Student: The target is a flavin reductase family protein from an unclassified Streptomyces, with this sequence: MTSLSSGTTAAASQEELDSESGRRALRRVAAGVTVLTVNNDGLRHGTTVSAVVALSRTPLVVGVCLRASSTFTAMVRKAGVFSVNVLNDQQGHLARQFAAPGRSHGDAQFEGVEWTADALTGAPLIGGSLAHLACALSDCRQIGDHDLLTADVLDGEPGSGSPLLTFAGRLHPEGVPDLGASTRAGQSARTTN

The starting minibinder is: MPFGKYTTPEQREVILAFLEEHKDSPDPEIRRLAYEALHSDPEEGRAALHALRLLVEQRQREQ

Tutor: Every structure here is computed, and each edit's effect is inferred from predictions rather than measured.

Student: The first step is E57Q. The binder's Glu57 touches the target's Ala119, hydrogen-bonds to its backbone and lies near Asp118. What happens?

Tutor: It gives a predicted gain and is kept. Gln57 preserves the Ala119 contacts and also touches the target's Thr116. Removing a negative charge beside Asp118 probably relieves repulsion. Nearby, the binder's Arg53 gains a salt bridge to the target's Glu157, while the binder's His50 and Leu54 lose contact with it.

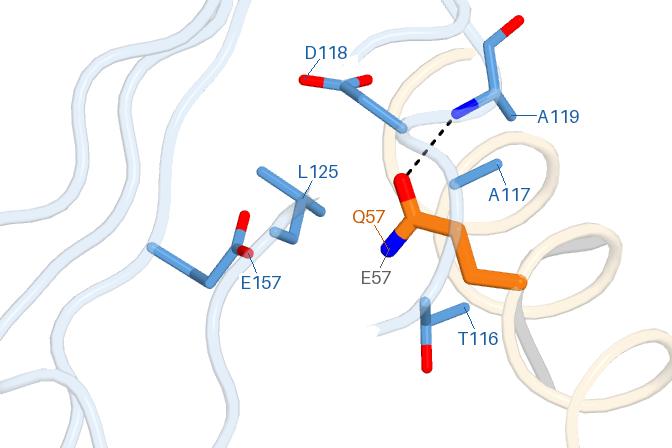
E57Q near Thr116, Asp118 and Ala119, with the old side chain gray, the new one orange and target residues blue. Throughout, dashed lines are the polar contacts of just the one model drawn; the text goes by what most predictions agree on, which may be fewer bonds.

Student: What about F18L with Q60Y? The binder's Phe18 rests against the target's Ala119 and Leu120, while its Gln60 touches Thr116 and hydrogen-bonds to the Ala117 backbone.

Tutor: The pair is predicted to bind worse than the best design so far, and is dropped. The binder shifts, putting Leu18 against the target's Thr121 and Gly122, and Tyr60 against Trp115 and Thr116. Its first helix loses contacts with the target's Val81, Asp152 and Leu154. Either edit could be responsible.

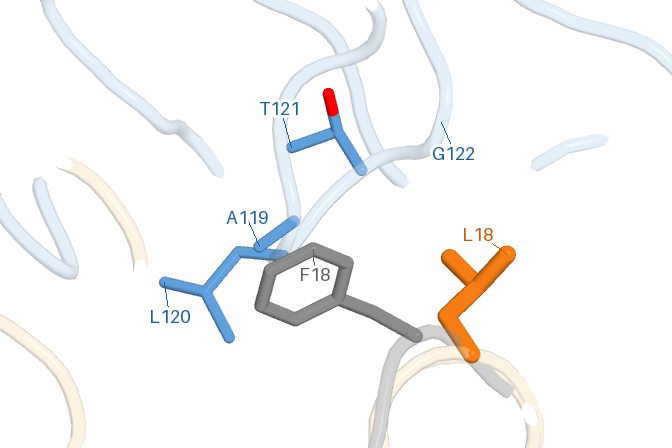
F18L near target residues Ala119 to Gly122, with the old binder laid onto the new pose.

Student: And F18Y alone, at that same Ala119 and Leu120 contact?

Tutor: That is a large predicted loss, so Phe18 stays. The binder cannot be placed reliably. Tyrosine adds only a hydroxyl, which may be poorly accommodated by this nonpolar patch.

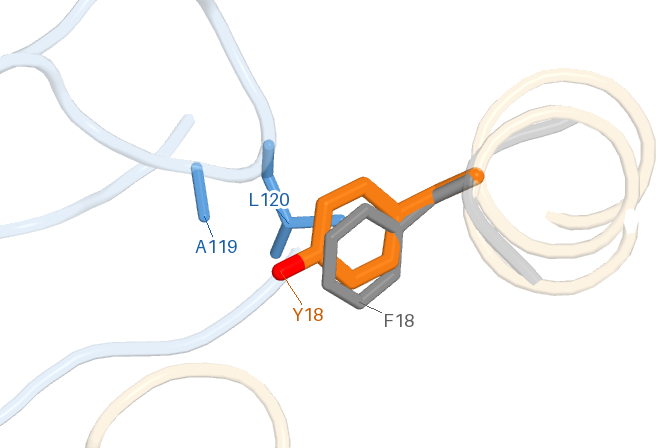
F18Y overlaid on the earlier pose, beside the target's Ala119 and Leu120.

Student: Next come F18W and R61L. The binder's Arg61, on its third helix, touches the target's Thr116.

Tutor: Together they are computed to be unfavorable, and neither is kept. Trp18 still meets Ala119 and Leu120, adding a hydrogen bond to the Ala119 backbone, and Leu61 still touches Thr116. These contacts don't explain the loss.

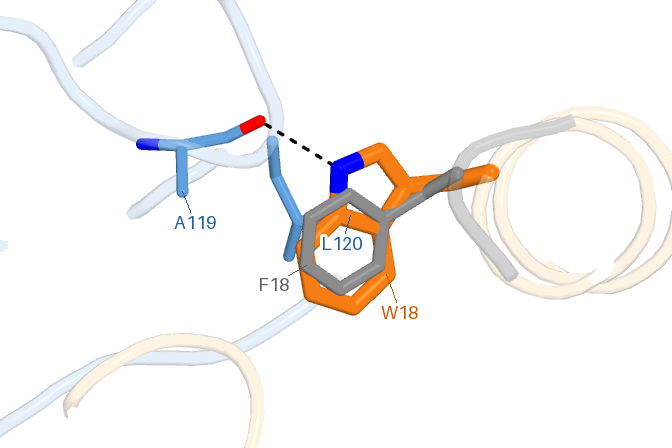
F18W beside the target's Ala119 and Leu120.

Student: What does R53P do? The binder's Arg53 forms salt bridges with the target's Asp118, Asp155 and Glu157, and lies against Leu120.

Tutor: The variant is predicted to bind far worse, with no dependable placement, and is discarded. Proline removes the positive charge from an acidic cluster and may also distort the third helix.

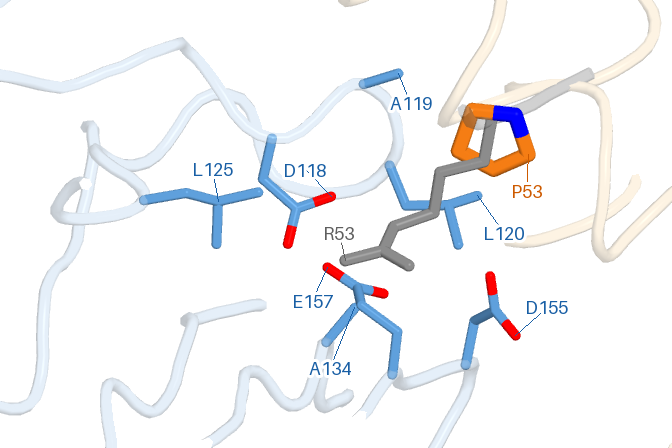
R53P overlaid on the earlier pose, near the target's Asp118, Asp155 and Glu157.

Student: Now Q11V, in the first helix. The binder's Gln11 touches the target's Asp152 and Leu154 and hydrogen-bonds to the Val153 backbone.

Tutor: This is computed to be favorable and joins E57Q in the best design so far. Val11 gives up the hydrogen bond but still touches Asp152 and Leu154. A nonpolar side chain plausibly suits Leu154 better, and a hydrogen bond may add little when water offers a substitute.

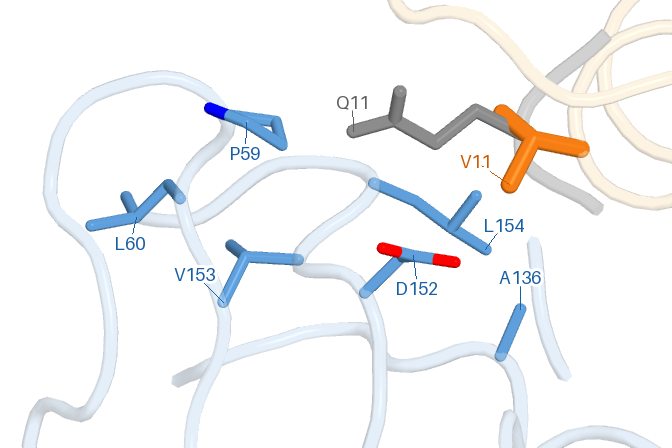
Q11V beside the target's Asp152, Val153 and Leu154.

Student: How about V14A with I15F? The binder's Val14 touches the target's Val81, and its Ile15 touches Leu154.

Tutor: A predicted loss follows, so both are left behind. Ala14 contacts Leu154 instead of Val81, and Phe15 reaches Leu120 as well as Leu154. The binder's Glu10 also ends up near the target's Asp152, a like charge. That repulsion or the lost Val81 contact may matter, but the edits can't be separated.

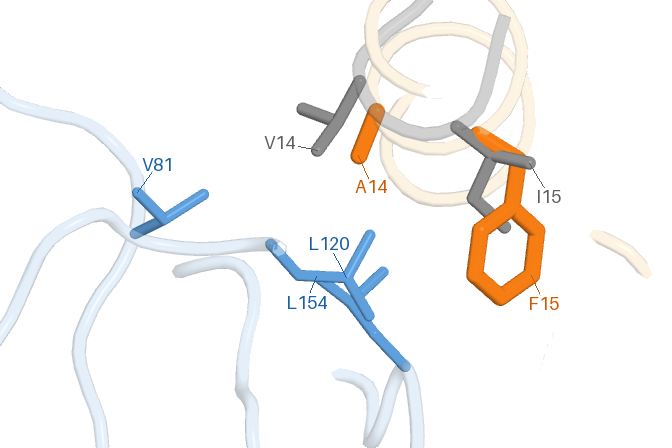
V14A and I15F near the target's Val81, Leu120 and Leu154.

Student: Then R53W with Q60K, replacing the binder's arginine at the acidic cluster and its glutamine at the Ala117 backbone?

Tutor: They are computed to be strongly unfavorable and are dropped. No trustworthy arrangement emerges. Tryptophan cannot make arginine's salt bridges, a likely cost, though Lys60 may contribute.

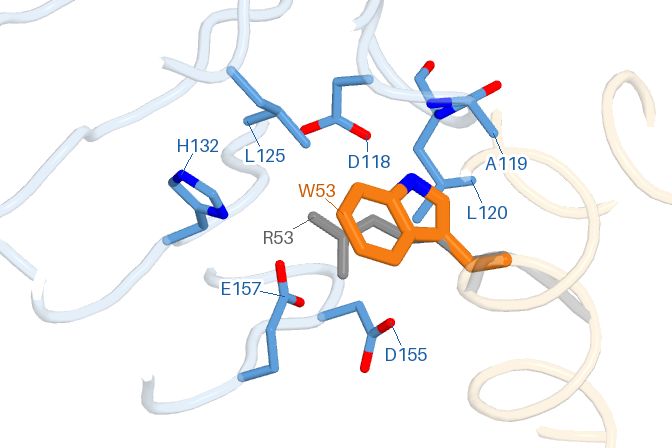
R53W overlaid on the earlier pose, near the target's Asp118, Asp155 and Glu157.

Student: What about F18Y at the target's Ala119 and Leu120, now that the binder carries Val11?

Tutor: Again the predicted loss is large, and Phe18 remains. This time the binder is placed, with Tyr18 touching both residues, so the contacts offer no explanation. The hydroxyl remains a suspect, since it is costly to shield from water without a partner.

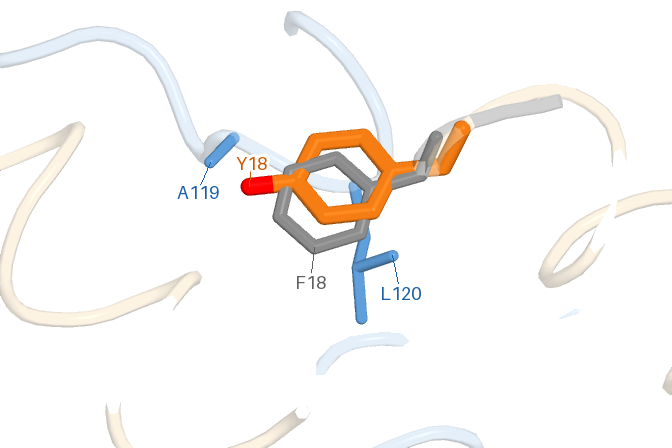
F18Y beside the target's Ala119 and Leu120.

Student: Next are V11M and V14I. The binder's Val11 touches the target's Asp152 and Leu154, and its Val14 touches Val81.

Tutor: This pair is predicted to bind better, and both are carried forward with Gln57. Met11 keeps the same partners, while Ile14 spans Val81 and Leu154. Elsewhere, the binder's Arg46 gains a salt bridge to the target's Asp155. The larger nonpolar side chains probably fill the space around Leu154 more fully, though neither can be credited alone.

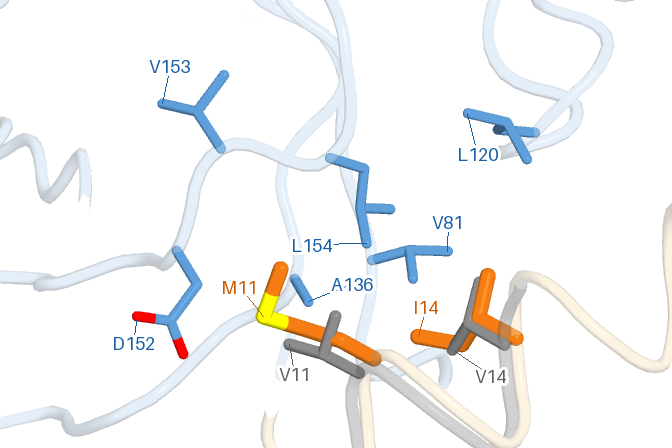
V11M and V14I near the target's Val81, Asp152 and Leu154.

Student: And Q57Y with Q60L? The binder's Gln57 and Gln60 touch the target's Ala119 and Ala117, respectively, and hydrogen-bond to their backbones.

Tutor: The result is a large predicted loss, and both glutamines stay. The binder's position becomes uncertain. Leucine's side chain cannot hydrogen-bond and tyrosine has a different reach, so the pair may forfeit the grip on this backbone.

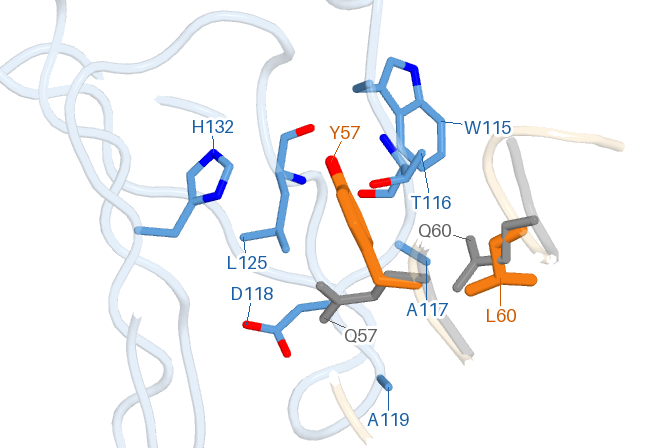
Q57Y and Q60L overlaid on the earlier pose, near the target's Ala117 and Ala119.

Student: What happens with L54K? The binder's Leu54 lies against the target's Glu157.

Tutor: Predicted binding is essentially unchanged, so Leu54 is retained. Lys54 forms a salt bridge with Glu157, but the binder's Arg53 loses its own bridge to that residue. One interaction seems simply to replace the other.

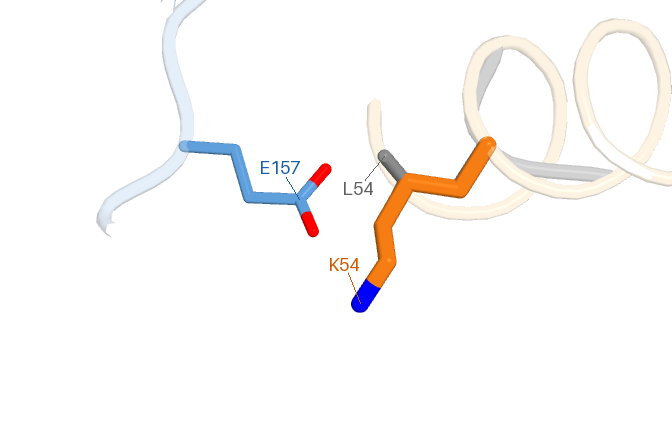
L54K beside the target's Glu157.

Student: Now F18Y with R53S, changing the binder's contacts with both the nonpolar patch and the acidic cluster?

Tutor: It is predicted to bind much worse, without a reliable placement, and is set aside. F18Y alone already gives a large predicted loss, so serine's share is unknown, although it lacks arginine's charge and reach.

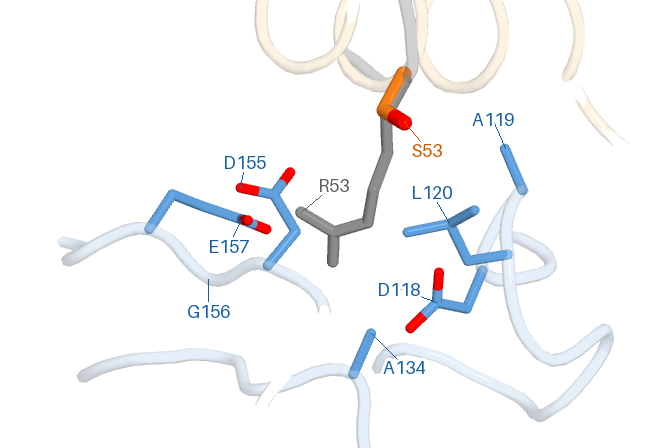
R53S overlaid on the earlier pose, near the target's Asp118, Asp155 and Glu157.

Student: And R53Q alone, where the binder's arginine bridges Asp118, Asp155 and Glu157?

Tutor: This is computed to be highly unfavorable, and Arg53 stays. How the variant would sit is unclear. Glutamine is polar and suits a helix, so the loss points to arginine's charge and length, which all the replacements tried lack.

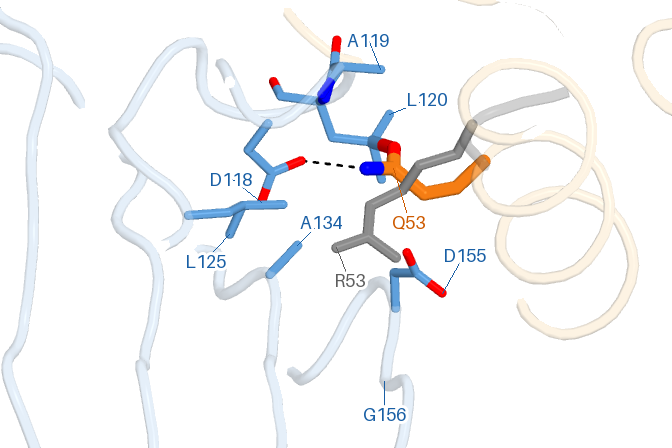
R53Q near the target's Asp118, Leu120 and Asp155.

Student: What about Y6Q with H50Y? The binder's Tyr6, in a loop, rests on the target's Thr58 and Pro59, and its His50 hydrogen-bonds to Asp155.

Tutor: They bring a large predicted loss and are not kept. Gln6 retains the loop contacts, but Tyr50 touches Glu157 instead of Asp155, and the binder's Arg46 loses its Asp155 salt bridge. Weakened contact with Asp155 is a plausible cause, though losing the ring at position 6 could also matter.

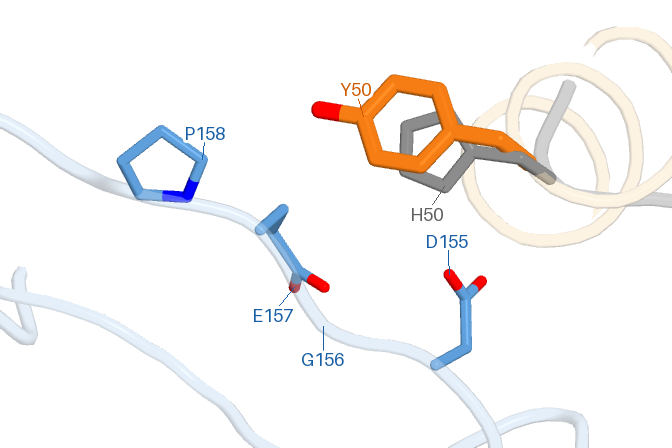
H50Y near the target's Asp155 and Glu157.

Student: Which design is best overall?

Tutor: The one carrying Q11M, V14I and E57Q, which is predicted to bind far better than the start: MPFGKYTTPEMREIILAFLEEHKDSPDPEIRRLAYEALHSDPEEGRAALHALRLLVQQRQREQ

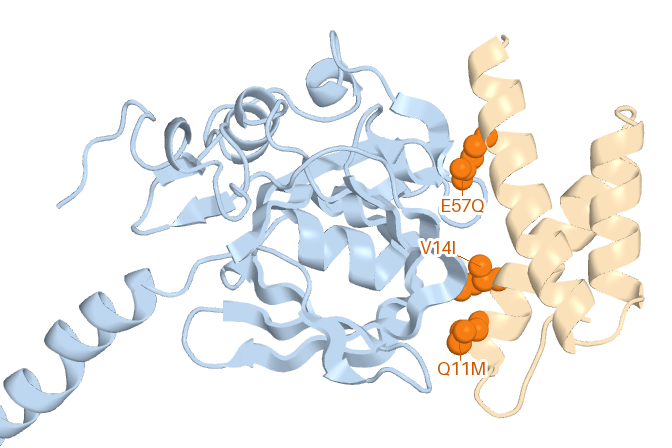
The final complex, with the target pale blue, the binder pale orange and side chains that differ from the start as orange spheres.

Student: So what does this target want from a binder?

Tutor: The predictions favor nonpolar packing alongside a charged anchor. On the binder's first helix, Met11, Ile14 and Ile15 cover the target's Leu154, with Ile14 also reaching Val81. Phenylalanine is preferred at binder position 18, against Ala119 and Leu120.

On the third helix, they favor Arg53 facing the target's Asp118, Asp155 and Glu157, supported by the binder's Arg46 and His50 at Asp155. Neutral glutamines at 57 and 60 hydrogen-bond to the target's backbone, while position 54 accepts leucine or lysine. Evidence for His50 and Gln60 comes only from paired edits, and Arg46 is never varied.

The predictions argue against replacing Arg53, adding a hydroxyl to Phe18, or putting a negative charge at binder position 57 beside the target's Asp118.